# Substitutions in a minibinder against a Pseudomonas Tox-REase-5 protein

The target was a Tox-REase-5 domain-containing protein from Pseudomonas, possibly a single domain of it. Structures and the effects of substitutions on binding were all computed rather than measured.

Target sequence: MPQPLPLPGTKPEALPKADAPASTRDRTKEAERECKTQKKDCVKCPPEDGHLYIPVNGKGHSMSDLSSRYQNWVTNFLFPWEWLWSTTDWDGFVKSRCTLQEAKANYKFMLILGFKHPKFAKSLEKDLIVKAFTQAGKAKPSPPVRLEWHFLQREVYEYCSERYEEGGLTNLTAYWNPMPGTKDHEEYEEVRREEQKALDEYKKQYLDIIA

Starting design: MSEVHKFIVKLFRALAEKFGPEGEKILRDIANFLTDEQLDALADAVDDEGGEVTEEEVRRMSFSQVRRQLRRLLREADPKEAELIRAIIRRLPP

The two are predicted to dock like this:
């Protein structure tokens, strides 16, 4: 099932930057207290048993500057820190809503070249489709566990979200979530302005009809 | 070899982003002229993030600066790398 576009300029559950994401640990305790105070059924969130981790023997994954900045921005974790749970390195984890996160930047060129050469198409399939299905299979039980995939680039988001819907990934939500300071964010703001203009014109016409 | 392919991958990433449809058109035009062997070598270099020039530096280059860097790389390129560089230079805007 495809997901709606995220709100512009808004990151779900963004946290202040810090040397280490200590605030993630503190929010877990607050979420448990909130659950008990409201007298709702409290569902255990197994990814909470994970921990912060620097992968690749303490070196961090090799990635471009843009990719690491985007991952930091999406997850509010400082590169090279990630979340280790279920023998898997997740880009981020938001305890308050039991959500594991993946951030994908800088894949548009592979999409373009994938129509030309099968080796690029295979890399795209591995990194964006196979990985997403594998992660969705590990991000369980769902509920309560959720998986978010955040995409900087619109075209990559559209390509992937269609395929996630076709594959029935009900616990994975894909977002087009462009980071401020990128061309992608300027495009998103322009789309948002055009949508608001169209909505305002619709409201004007509707008011004329009912007046 | 390594430095040529690393730079070209970074250039391709930048073209996909830099100027919207114009950059995408340039990237597609270049890819249409490259051989399967050339594209295969570039695909092998995608995960290799090292090199003398960073991705951010490439994103900031003008096409003049890109040409200059490609000409620098051409001086030490082997025959296959030289063919690749020349194919790209021919497809860049002035």
């Amino acid at each position: 099932m495809p997901q709606p576009l995220p709100l512009p300029g808004t990151k779900p559950e963004a946290l202040p930057k810090a040397d280490a994401p200590a605030s993630t640990r503190d929010r877990t305790k607050e979420a448990e207290r909130e659950c008990k105070t409201q007298k709702k059924d409290c569902v255990k969130c197994p990814p909470e048993d994970g921990h912060l981790y620097i992968p690749v023997n303490g070196k961090g994954h090799s990635m471009s500057d843009l990719s690491s900045r985007y991952q930091n921005w999406v997850t509010n974790f400082l590169f090279p820190w990630e979340w280790l749970w279920s023998t898997t390195d997740w880009d981020g984890f938001v305890k308050s809503r039991c959500t594991l996160q993946e951030a994908k930047a800088n894949y548009k060129f592979m999409l373009i070249l994938g129509f030309k050469h099968p080796k690029f198409a295979k890399s795209l399939e591995k990194d964006l489709i196979v990985k997403a299905f594998t992660q969705a299979g590990k991000a369980k039980p769902s509920p309560p566990v959720r998986l978010e995939w955040h995409f900087l680039q619109r075209e990559v988001y559209e390509y992937c979200s269609e395929r996630y819907e076709e594959g029935g990934l009900t616990n994975l939500t894909a977002y087009w979530n462009p980071m401020p300071g990128t061309k992608d964010h300027e495009e998103y703001e322009e789309v948002r302005r055009e949508e608001q203009k169209a909505l305002d014109e619709y409201k004007k016409q509707y008011l004329d009809i009912i007046a | 070899m390594s430095e040529v392919h690393k730079f070209i991958v970074k250039l391709f990433r930048a073209l996909a982003e830099k100027f919207g449809p114009e950059g995408e058109k340039i990237l597609r035009d270049i890819a249409n002229f490259l051989t399967d062997e050339q594209l295969d070598a570039l695909a092998d270099a995608v995960d290799d993030e090292g090199g003398e020039v960073t991705e951010e530096e490439v994103r900031r280059m003008s096409f003049s600066q890109v040409r200059r860097q490609l000409r620098r790389l051409l001086r030490e390129a082997d025959p296959k790398e030289a063919e690749l560089i020349r194919a790209i230079i021919r497809r860049l805007p002035p």

The 94-residue binder sat against a hydrophobic patch formed by target F109, M110, I112, L113 and F120. Its first helix contributed V9, F12 and A16, its second L27, and its third L39, A43 and V46. Around these, binder E24 and D44 formed salt bridges with target K108 and K119, while binder E49 and E55 reached toward target S64. Each variant was compared with the baseline, the best design up to that point.

## 1. Position 32

Substituting N to E at position 32 was predicted to be neutral. In helix 2, the asparagine had only grazed target K116, whereas the glutamate formed a salt bridge with it. Elsewhere, binder E17 lost its hydrogen bond to target Q153. The baseline was unchanged.

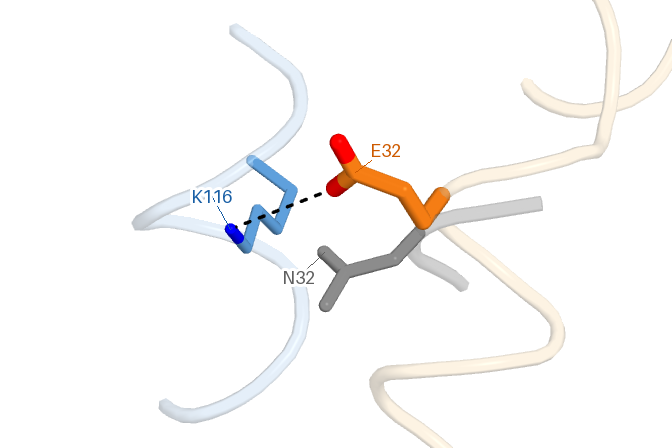
N to E at position 32 beside target K116, with the old side chain gray, the new one orange and target residues blue. In every panel, a dashed line is a polar contact in that particular model; some don't hold up in repeat predictions, and the text doesn't count them.

## 2. Position 31

With A to Y at position 31, predicted affinity decreased. This helix 2 alanine had lightly touched target L113 and K116, and the tyrosine packed against both, plus I112. The ring may have crowded a space better suited to a small side chain, so alanine was kept.

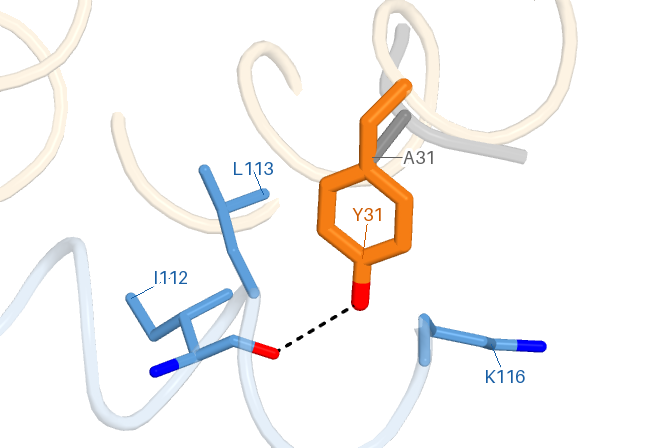
A to Y at position 31, with target I112, L113 and K116.

## 3. Position 17

E to K at position 17 was predicted to be deleterious and was dropped. The helix 1 glutamate had hydrogen-bonded to target Q153, but the lysine variant could not be placed reliably. Since variant 1 had tolerated losing that bond, the charge reversal seemed a likelier cause.

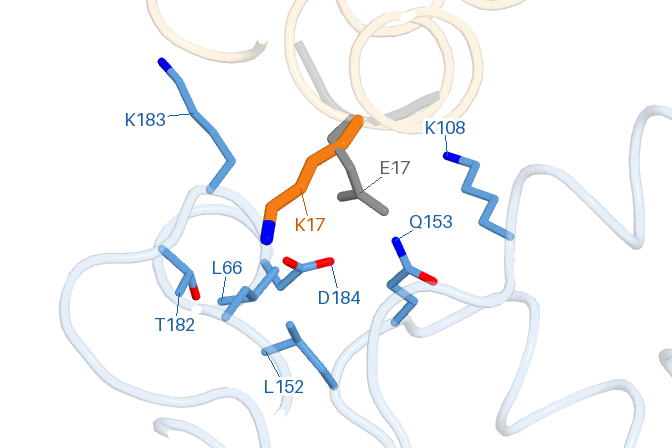
E to K at position 17, with nearby target residues including K108, Q153 and K183.

## 4. Positions 9, 17, 24 and 28

Combining V to F at position 9, E to Y at 17, E to H at 24 and R to K at 28 sharply decreased predicted affinity. The original residues had contacted target F109, Q153, K108 and I112, respectively. With the new binding geometry uncertain, no single substitution could be blamed, and all were discarded.

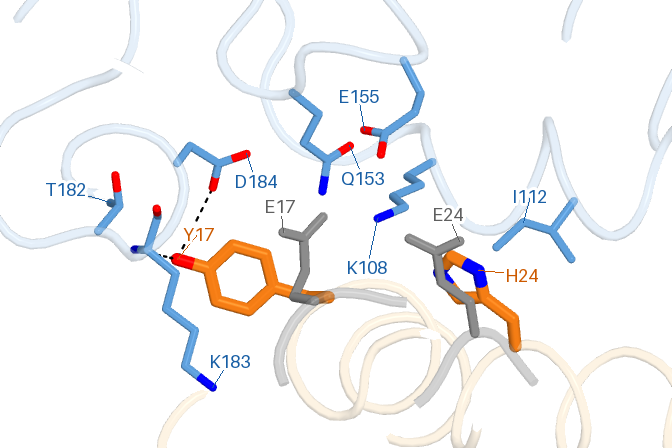
E to Y at position 17 and E to H at 24, with target residues including K108, I112, Q153 and E155.

## 5. Position 16

A to I at position 16 was predicted to be beneficial. Like the alanine, this helix 1 isoleucine packed against target K108 and F109, though the backbone hydrogen bond to K108 was no longer seen. Its larger side chain probably fitted the aromatic ring and the lysine's hydrocarbon stem more snugly. Binder E17 also shifted from target Q153 to L66, and binder D40 replaced D36 against target H117. This became the baseline.

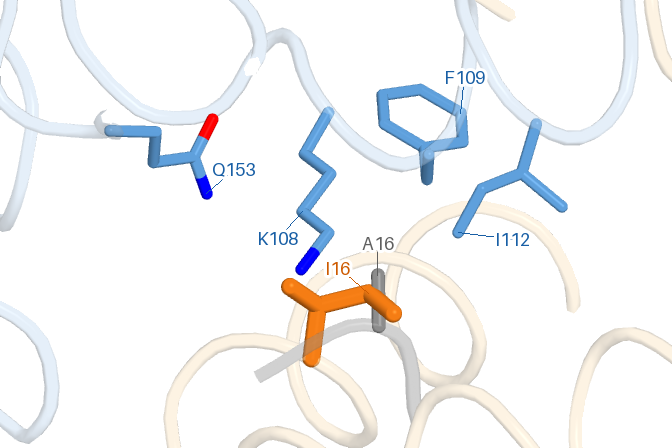
A to I at position 16, with target K108, F109, I112 and Q153.

## 6. Position 49

Predicted affinity held steady with E to P at position 49. The glutamate, in a binder loop, had rested against target S62 and M63, while proline made no lasting contact. That packing apparently contributed little, and the baseline stood.

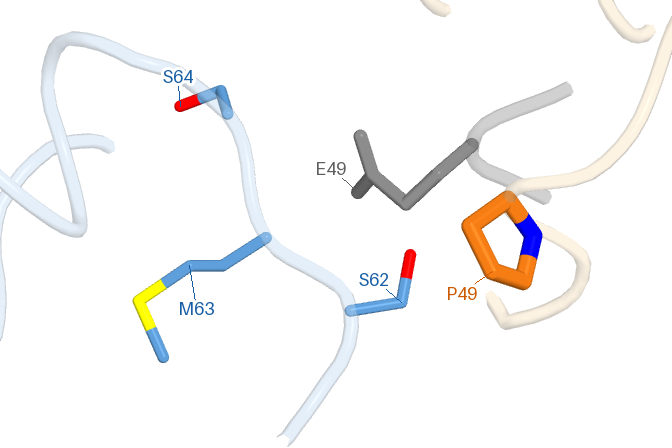
E to P at position 49, with target S62, M63 and S64.

## 7. Position 39

Changing L to F at position 39 decreased predicted affinity. The helix 3 leucine had packed against target H117 and F120, and phenylalanine reached L113 and K116 as well. However, binder D40 lost its packing on H117 and binder E56 its contact with target D65, suggesting that the ring disturbed the surrounding fit. Leucine stayed.

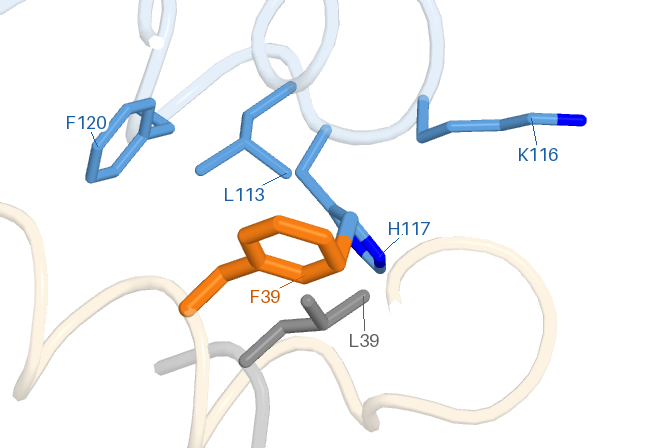
L to F at position 39, with target L113, K116, H117 and F120.

## 8. Position 32

For N to S at position 32, the prediction was neutral. In this baseline the asparagine hydrogen-bonded to target K116, which the shorter serine only brushed. Together with variant 1, this suggested that polar contact here mattered little. The baseline remained.

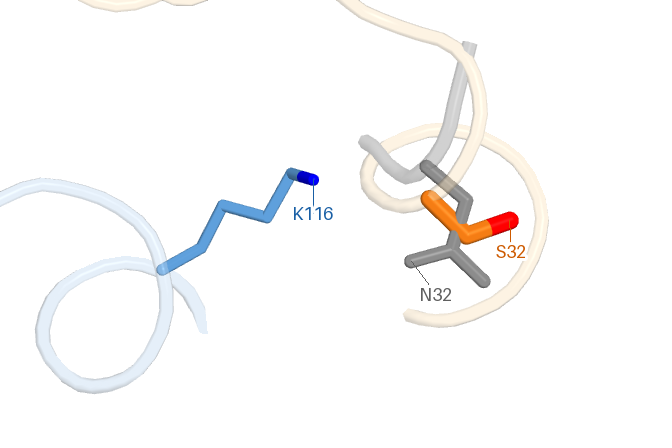
N to S at position 32, with target K116.

## 9. Positions 18, 24, 36 and 40

Together, K to Q at position 18, E to L at 24, D to S at 36 and D to Y at 40 were predicted to be strongly deleterious. The binder adopted a different pose, with S36 hydrogen-bonded to target K108 and Y40 against target I112. Gone were the E24 salt bridge to target K108 and the D40 bonds to target H117 and K119. Removing three acids beside a lysine-rich surface may have unseated the binder, but their effects could not be separated. None was kept.

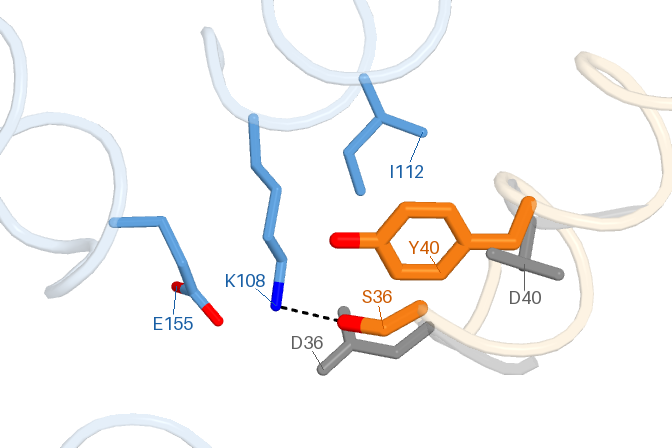
D to Y at position 40 and D to S at 36, with the old binder laid onto the new pose beside target K108, I112 and E155.

## 10. Position 49

E to D at position 49 left predicted affinity about the same. The shorter acid still packed on target S62 and added hydrogen bonds to it and to the backbone of M63. The flexible loop may have gained little from trading water for these partners, and the variant was not adopted.

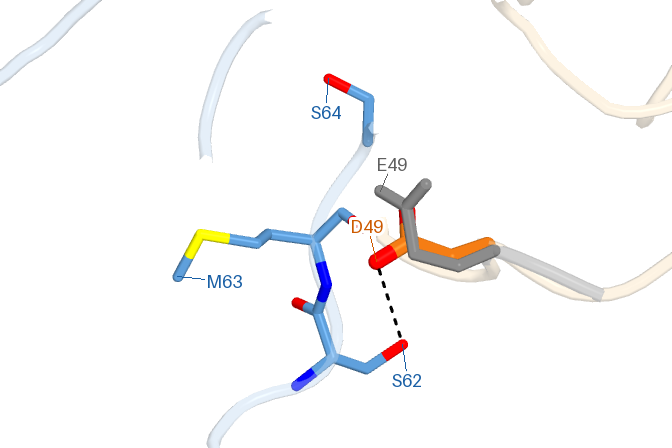
E to D at position 49, with target S62, M63 and S64.

## 11. Position 47

The substitution D to E at position 47 was predicted to be neutral. The longer side chain reached from the binder loop to form a salt bridge with target K126 but, like the aspartate, lay near target D127. Lingering repulsion may have limited the benefit. Aspartate was retained.

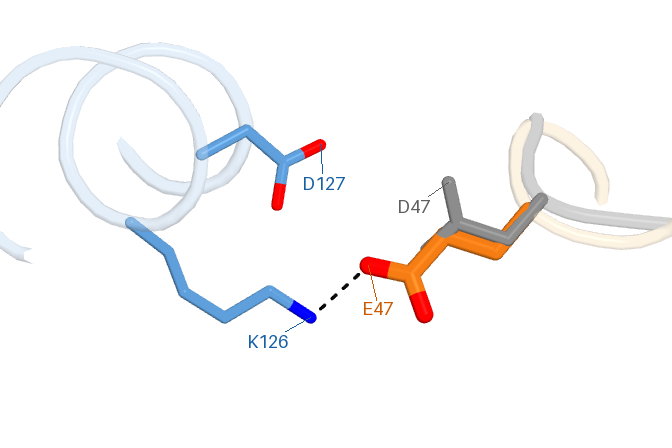
D to E at position 47, with target K126 and D127.

## 12. Position 19

Replacing F to D at position 19 made no appreciable difference to predicted affinity. The helix 1 phenylalanine had only skimmed target K183, and aspartate found no stable partner, consistent with a peripheral position. The baseline stood.

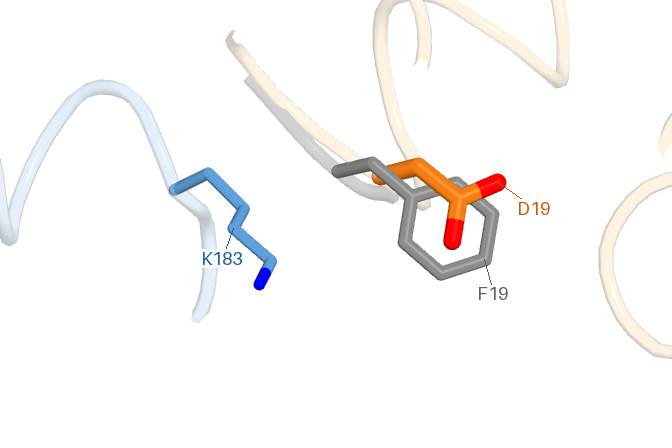
F to D at position 19, with target K183.

## 13. Positions 21, 32, 49 and 74

With P to K at position 21, N to S at 32, E to F at 49 and L to E at 74, predicted affinity increased. Where the helix 2 proline had no lasting contact, K21 formed a salt bridge with target E155, although it also approached target K108. S32 gave up the hydrogen bond to target K116, and neither F49 nor E74 engaged the target consistently. Binder D47 also moved away from target D127. The electrostatic changes may have helped, but no substitution could be credited alone. All four entered the baseline.

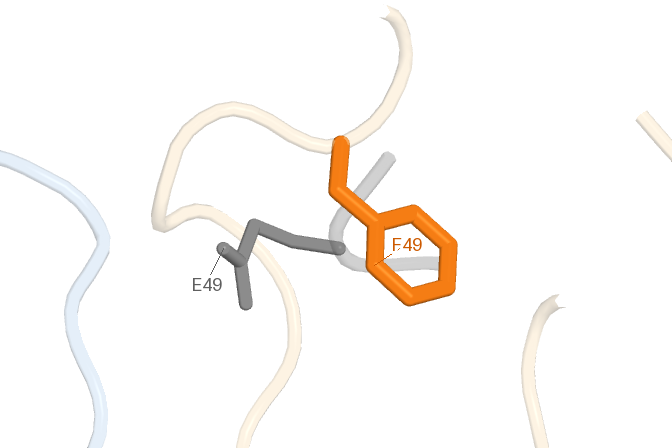
E to F at position 49, with the old binder laid onto the new pose and no target residue close enough to draw.

## 14. Positions 32, 33, 42 and 55

The set of S to K at position 32, F to H at 33, L to V at 42 and E to D at 55 was predicted to be deleterious. Binder V42 packed more closely on target F120, K32 only grazed target K116, and H33 stayed off the interface. In helix 4, D55 lost the glutamate's hydrogen bond to target N106. That loss, repulsion between the lysines or altered packing within the binder could each have contributed. The set was discarded.

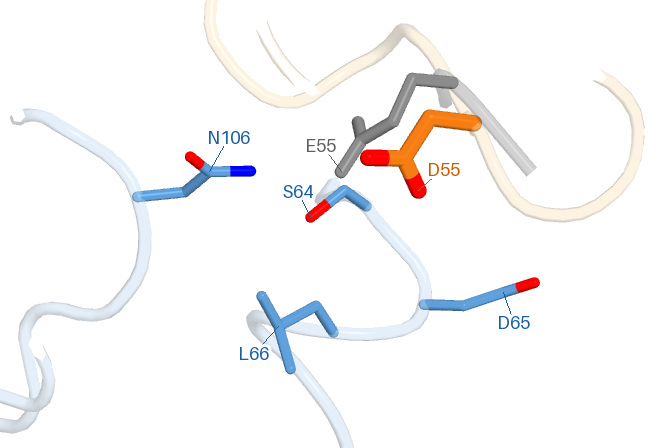
E to D at position 55, with target S64, D65, L66 and N106.

## 15. Position 24

E to A at position 24 was predicted to be neutral. Alanine gave up the salt bridge to target K108 and most of the packing on K108 and I112, and binder K21 lost its bridge to target E155. Removing an acid from beside E155 may have compensated. The baseline kept its glutamate.

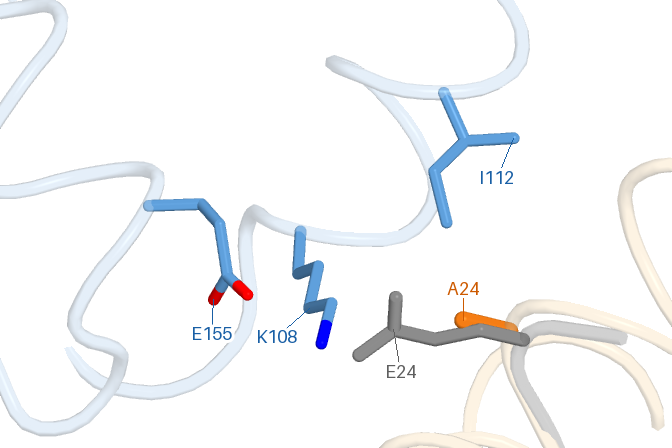
E to A at position 24, with target K108, I112 and E155.

## 16. Position 57

Predicted affinity increased with E to Q at position 57. Neither side chain at this helix 4 position made lasting contact with the target. Elsewhere, binder D40 regained packing on target H117 and F49 settled against target S62, while binder E55 lost its bond to target N106. These shifts did not clearly explain the gain, though reduced negative charge on this helix may have helped. The substitution was carried forward.

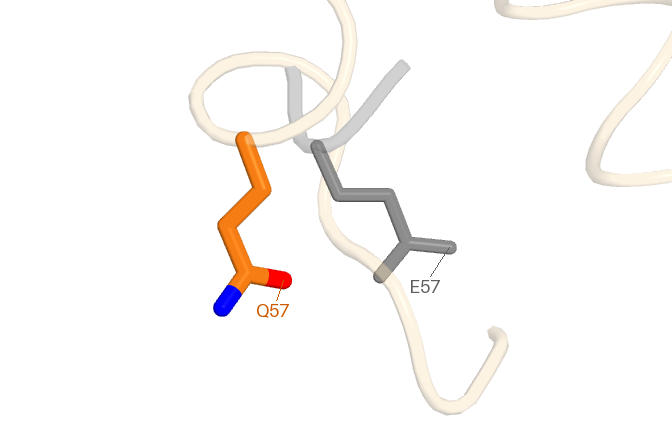
E to Q at position 57, with no target residue close enough to draw.

## The final design and what the target favors

Variant 16 was the best overall, with a confidently modelled interface and much higher predicted affinity than the start. It carried I16, K21, S32, F49, Q57 and E74.

Final design: MSEVHKFIVKLFRALIEKFGKEGEKILRDIASFLTDEQLDALADAVDDFGGEVTEEQVRRMSFSQVRRQLRRLEREADPKEAELIRAIIRRLPP

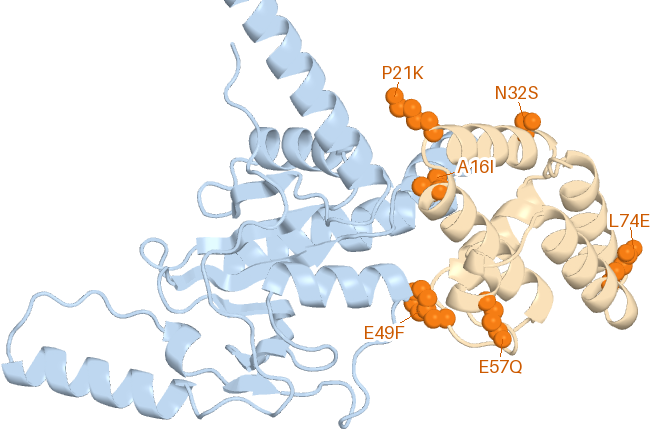
The final complex, with the target pale blue, the binder pale orange and side chains that differ from the start as orange spheres.

The predictions favored a closely fitted hydrophobic face over target F109, M110, I112, L113 and F120, supplied by binder V9, F12, I16, L27, L39, A43 and V46. Isoleucine was preferred to alanine at 16, but aromatic rings at 31 and 39 lowered predicted affinity despite touching more of the target.

At the rim, the final model paired binder E17 with target R69, and binder D40 and D44 with target K119, although D40 and D44 were never changed individually. New polar contacts at 32, 47 and 49 brought no predicted gain by themselves, and the salt bridge at 24 appeared dispensable. Overall, the predictions favored moderately sized aliphatic side chains at the center and an acid at 17, while disfavoring extra bulk at 31 and 39, lysine at 17 and the combinations that removed several rim acids at once.